A tyrosine on a loop of the target, a Knr4/Smi1-like domain-containing protein from Listeria, stood out in a binding site rich in aspartate and glutamate. Variants of a 90-residue minibinder were compared at this site, each against the best design so far, called the baseline. All structures and binding effects described here were predicted by computation, and none was measured.

Target sequence: MTEIMDKVLNELKSKYKPDTPIELNVVDGVPCNAICEYKSASTRDDLQLLEHYLGRTIPNDYKMFLNSYNGASILATYEDGMVIKSEGLEIFDVENAIDNSKNLDLESNYIAVGIFLDDYWVVSDLDKNCICICEYGEMTELNIRFEQFVDKFMKTSRHAFWQD

Starting binder sequence: MTKEEEVKEGVQNFKGTNRRLKPKFIEKAKKMSLEEASKLLRALQLPALRVRLPGLGVDPNDPEVKKLIEEEFQEYIKEAIEAVKEEQAQ

In the starting model, that tyrosine, Y136, lay against binder residues K22, F25, K28, L40 and L44. The binder's third helix placed P47 and V51 on target W121, while binder K22, K24, K28 and R52 formed salt bridges with the surrounding acids.

## Step 1: R19K, F25R and K28R

As a result of R19K, F25R and K28R, predicted affinity decreased. In the binder's second helix, F25 and K28 had rested on target Y136, with K28 also paired to target E138, whereas loop residue R19 had no lasting contact. The variant could not be placed reliably. Loss of aromatic packing at position 25 was a plausible cause, although it was not tested separately.

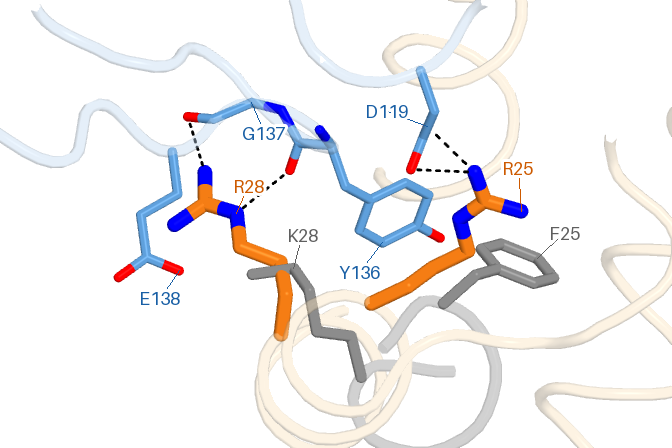
Binder replacements K28R and F25R are shown near target Y136 and E138, with old side chains in gray, new ones in orange and target residues in blue. Each close-up shows one of several predicted models, with close polar atoms joined by dashes; the text goes by what most predictions agree on, which may be fewer bonds.

## Step 2: Q45F

The complex with the Q45F variant was predicted to be less tight than the baseline complex. Q45, in the binder's third helix, had hydrogen-bonded to target D119. Phenylalanine cannot make that bond and probably fitted poorly beside the carboxylate, but the variant's position was too uncertain to confirm this.

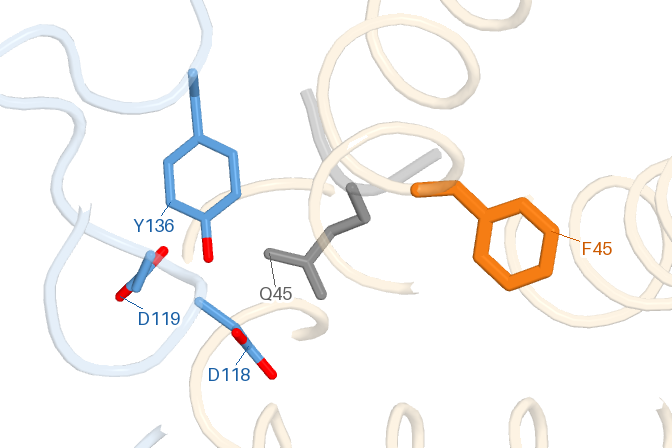
Binder replacement Q45F is shown with target D118, D119 and Y136.

## Step 3: K24S, L40V and R52Y

Bearing K24S, L40V and R52Y, the binder was predicted to bind less strongly. Binder K24 had formed salt bridges with target E135 and E138, R52 had done so with target E90 and D118, and L40 had touched target Y136. No dependable arrangement emerged for the variant. Reduced charge pairing or the shorter side chain at position 40 could have contributed, and the starting design remained the baseline.

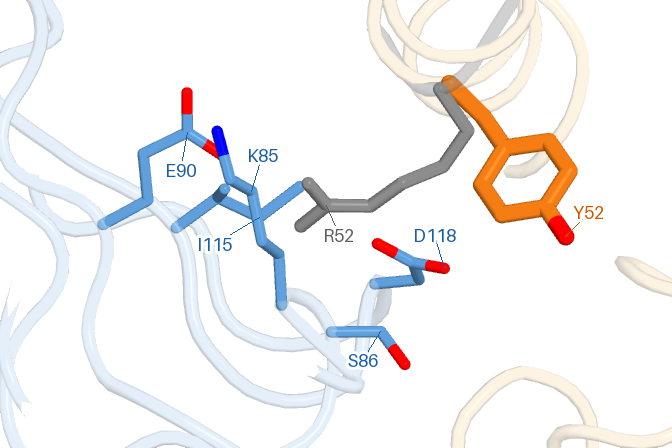
Binder replacement R52Y is shown near target S86, E90 and D118, with the variant laid onto the earlier design's pose.

## Step 4: P54K

The P54K variant was expected to bind far more strongly. P54, in the binder's third helix, had made no persistent contact, whereas K54 hydrogen-bonded to target N96 and formed a salt bridge with target D99. Binder R50 also paired with D99, while L40 lost its contact with target Y136.

Proline lacks the backbone hydrogen that a helix normally uses, so its removal may have steadied this segment in addition to supplying new contacts. P54K was carried forward.

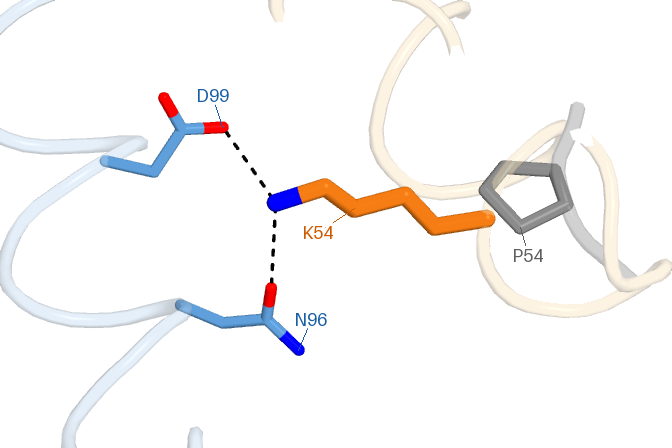
Binder replacement P54K is shown with target N96 and D99.

## Step 5: N18K, A48H and R50T

With N18K, A48H and R50T, computed affinity fell sharply. Binder N18 had hydrogen-bonded to target D118, A48 had sat against the same residue, and R50 had paired with target D99 while touching N103. The new contacts could not be established. Histidine may have crowded a space suited to alanine, and threonine could not have kept the salt bridge, but these effects were not separated.

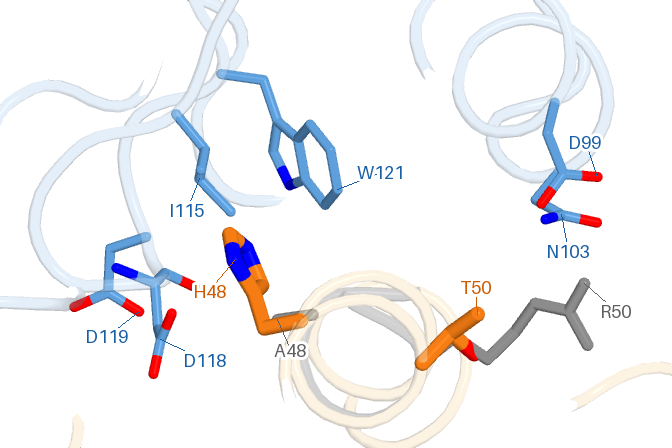
Binder replacements A48H and R50T are shown near target D99, N103, D118 and W121, with the variant superimposed on the earlier design's pose.

## Step 6: K22I, L44Y and K54Y

The modelled complex with K22I, L44Y and K54Y was about as tight as the baseline complex. In the binder's loop, I22 gave up the salt bridge to target D119 and only grazed D119 and Y136. Y54 leaned on target N96 without lysine's polar bonds. Meanwhile, Y44 reached beyond leucine's contact with Y136 to target L104, C134 and G137, and its backbone hydrogen-bonded to target W121.

Gains may have offset losses, and the baseline was kept. Lysine at position 54 was evidently dispensable in this combination.

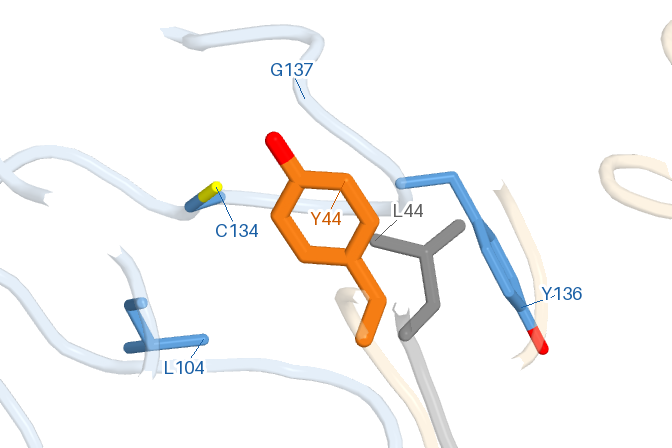
Binder replacement L44Y is shown with target L104, C134, Y136 and G137.

## Step 7: Q45Y, A48L and K54H

Carrying Q45Y, A48L and K54H, the binder was predicted to bind much less strongly. Binder Q45 had only brushed the target in this baseline, but A48 had lain against target D118, and K54 had engaged target N96 and D99. The variant had no trustworthy placement. As in step 5, a larger residue at position 48 accompanied a large loss, which suggested crowding without proving it.

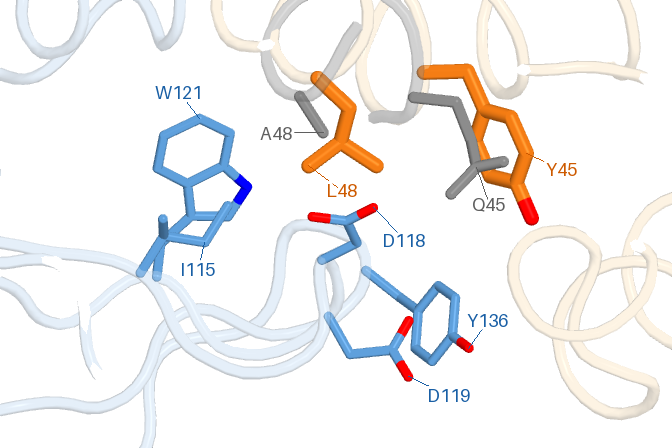
Binder replacements A48L and Q45Y are shown near target D118, D119, W121 and Y136.

## Step 8: F14M, R52F and K54I

The variant with F14M, R52F and K54I was expected to bind far more weakly. F14, in the binder's first helix, had contacted target D118, while R52 and K54 had paired with target E90, D118 and D99 between them. Exchanging positive charges for hydrophobic groups plausibly left these acids without partners, although no reliable model of the complex supported that reading.

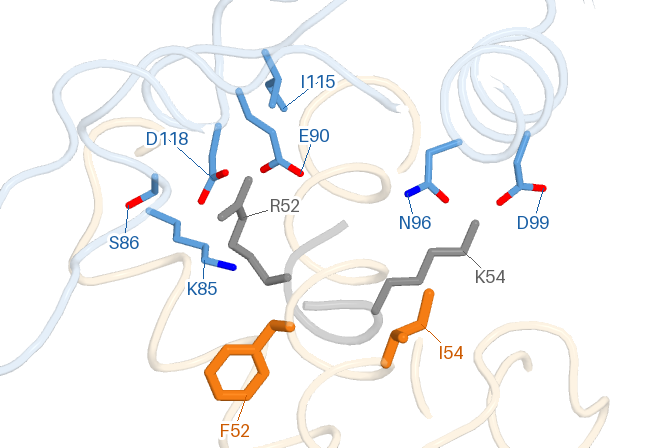
Binder replacements R52F and K54I are shown near target E90, N96, D99 and D118, with the variant overlaid on the earlier design's pose.

## Step 9: K28L

As a result of K28L, predicted affinity declined. Binder K28 had formed a salt bridge with target E138, and leucine found no stable partner. Binder K22 also lost its contacts with target D119 and Y136, although L21 and K24 gained packing against Y136. This single replacement suggested that a long, positive side chain at position 28 helped to align the neighbouring loop as well as to bind E138.

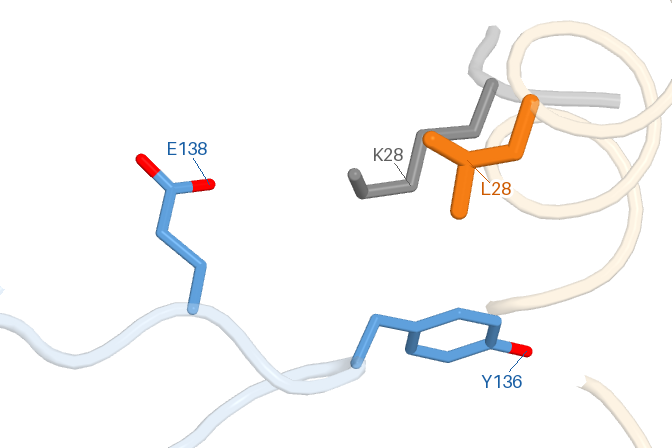
Binder replacement K28L is shown with target Y136 and E138.

## Step 10: N18L, F25L and V51E

The complex with N18L, F25L and V51E was computed to be far less tight than the baseline complex. Binder N18 had bonded to target D118, F25 had lain on target Y136, and V51 had nestled against target F92 and W121. How the variant would sit was unresolved. A carboxylate between aromatic rings on an acidic surface was likely costly, but the other replacements may have shared responsibility.

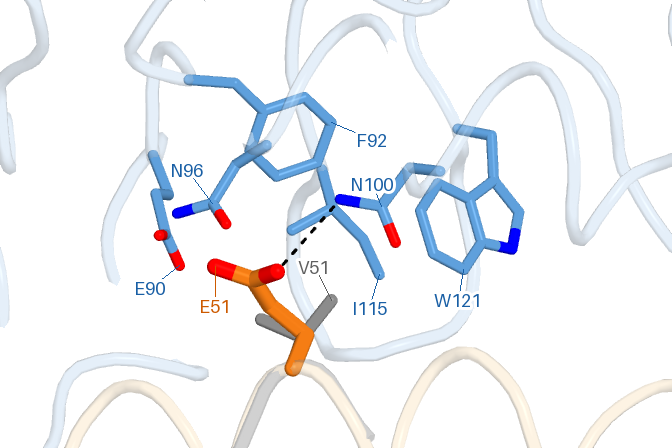
Binder replacement V51E is shown near target E90, F92, I115 and W121.

## Step 11: K22N

Bearing K22N, the binder had about the same predicted binding strength. Asparagine lost the salt bridge to target D119 but stayed against D119 and Y136 and added a hydrogen bond to target E135. One polar interaction appeared to compensate for another, and the replacement was not retained at this step.

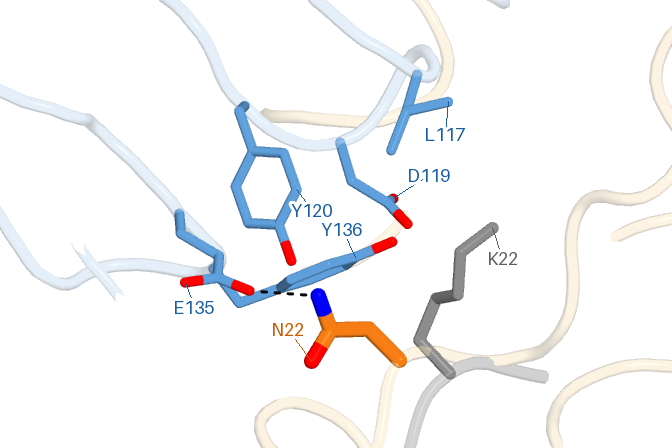
Binder replacement K22N is shown near target D119, E135 and Y136.

## Step 12: L44Q

The L44Q variant was expected to bind more strongly. Leucine, in the binder's third helix, had simply rested on target Y136. Glutamine preserved that contact, touched target E135 and hydrogen-bonded to the backbone of target D119 and Y136. Binder K24 and L40 also settled against Y136, although K24 lost its salt bridge to E135.

The amide probably helped by satisfying backbone groups to which leucine could not bond. L44Q joined P54K in the baseline.

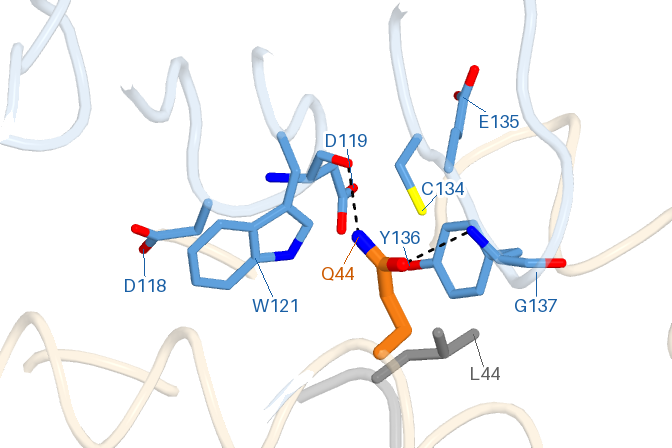
Binder replacement L44Q is shown near target D119, W121, E135 and Y136.

## Step 13: K22N alongside Q44

When K22N was applied to the new baseline, predicted affinity held about level. Binder N22 now hydrogen-bonded to both D119 and E135 of the target in place of lysine's salt bridge. Binder K24 regained its pairing with E135 and left target Y136. The exchange again seemed even, and the baseline stood.

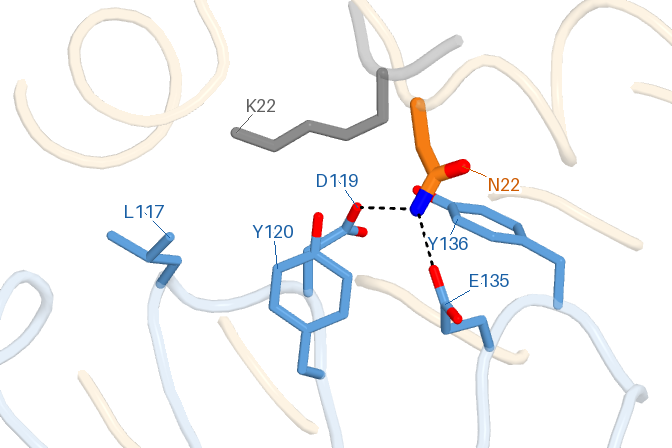
Binder replacement K22N is shown with target L117, D119, Y120, E135 and Y136.

## Step 14: R52N

The modelled R52N complex was about as tight as the baseline complex. Binder R52 had touched target S86 and formed salt bridges with target E90 and D118, whereas asparagine made only a hydrogen bond to D118. The contacts did not explain why so little changed. A polar partner for D118 may have been sufficient, but R52 stayed in the baseline.

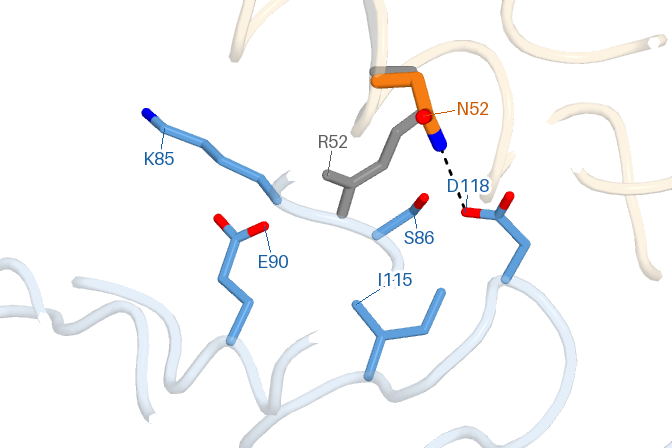
Binder replacement R52N is shown near target S86, E90 and D118.

## Step 15: K54R

With K54R, the binder was predicted to bind with essentially unchanged strength. In this baseline, binder K54 had only a hydrogen bond to target N96. Arginine kept it, bonded to target N100 and formed a salt bridge with target D99. The added contacts brought no clear benefit, perhaps because water competed for these groups, and lysine was retained.

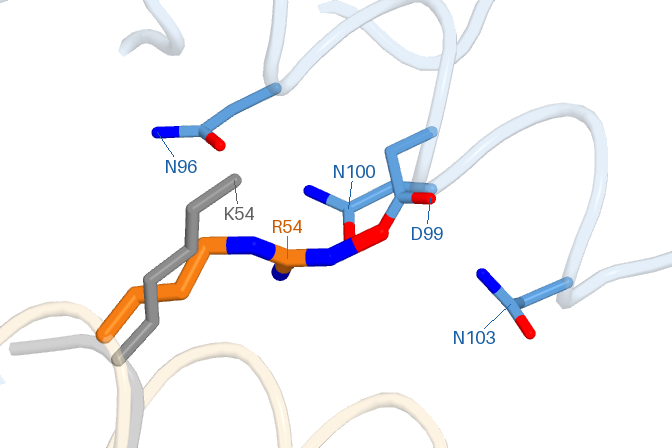
Binder replacement K54R is shown with target N96, D99, N100 and N103.

## Step 16: K22N, L40M and P60V

The variant with K22N, L40M and P60V was predicted to bind more strongly. Binder N22 traded the salt bridge for hydrogen bonds to target D119 and E135, and M40 took over leucine's contact with target Y136. Loop position 60 had no regular contact before or after. Elsewhere, binder T17 met target D118 and K24 engaged target E135 and T140, while the bonds from binder N18 to D118 and from R52 to target E90 were lost.

Because K22N alone had been neutral, the gain probably involved L40M, P60V or their combination with it. All three were carried forward.

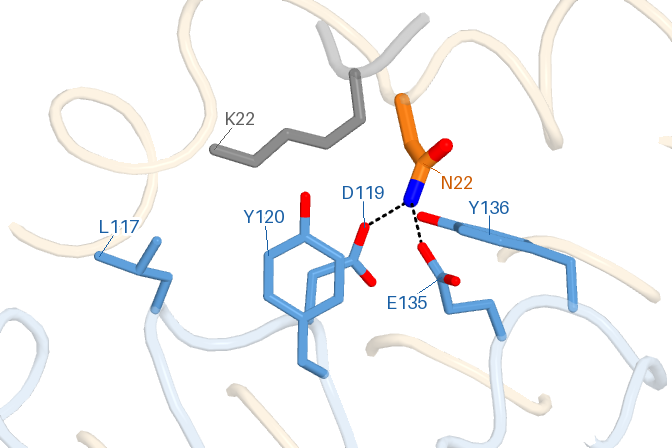
Binder replacement K22N is shown beside target D119, Y120, E135 and Y136.

## Step 17: N18W, M40E and P47Y

As a result of N18W, M40E and P47Y, computed affinity dropped steeply. Binder position 18 made only glancing contact in either form. E40 lost methionine's packing on target Y136, and Y47 kept proline's contacts with target N103 and W121 but not L104. Hydrogen bonds from binder K28 to the Y136 backbone and from Q44 to target D119 also disappeared. Negative charge at position 40 or bulk at position 47 may have displaced the binder, but neither was isolated.

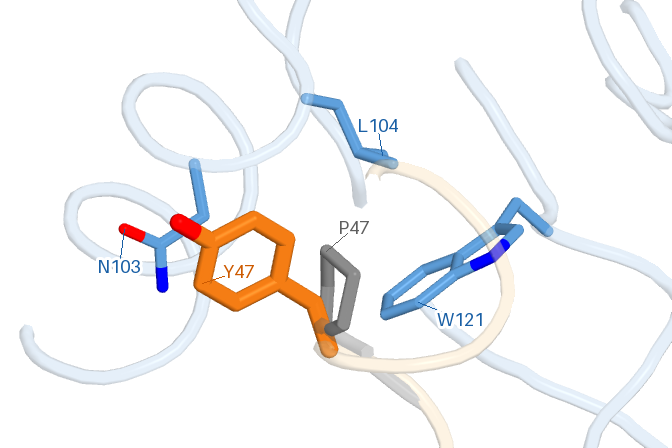
Binder replacement P47Y is shown with target N103, L104 and W121.

## The best design and the target's preferences

The best design was the baseline from step 16, carrying K22N, L40M, L44Q, P54K and P60V. It was predicted to bind far more strongly than the start, and its interface was modelled with confidence.

Final binder sequence: MTKEEEVKEGVQNFKGTNRRLNPKFIEKAKKMSLEEASKMLRAQQLPALRVRLKGLGVDVNDPEVKKLIEEEFQEYIKEAIEAVKEEQAQ

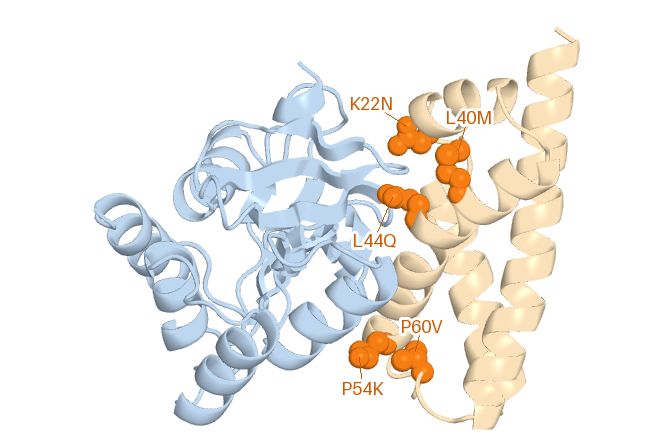
The whole final complex is shown with the target in pale blue, the binder in pale orange and side chains that differ from the start as orange spheres.

The predictions favored a binder that enclosed target Y136 with hydrophobic side chains, here F25, M40 and L41, and used glutamine at position 44 to bond to the nearby target backbone. Compact residues at binder positions 47, 48 and 51 covered target W121 and its neighbours. At position 54, lysine was much preferred to proline, and arginine served about equally beside target N96 and D99.

The target's acids were met by binder K24, K28 and R50, with the clearest support for positive charge at position 28, opposite target E138. At positions 22 and 52, a hydrogen-bonding asparagine did about as well as a charged residue.

The predictions argued against leucine at binder position 28 and phenylalanine at 45. On the weaker evidence of combined replacements, they also argued against losing the aromatic ring at 25, enlarging 47 or 48, placing an aromatic residue at 52, or introducing glutamate at 40 or 51.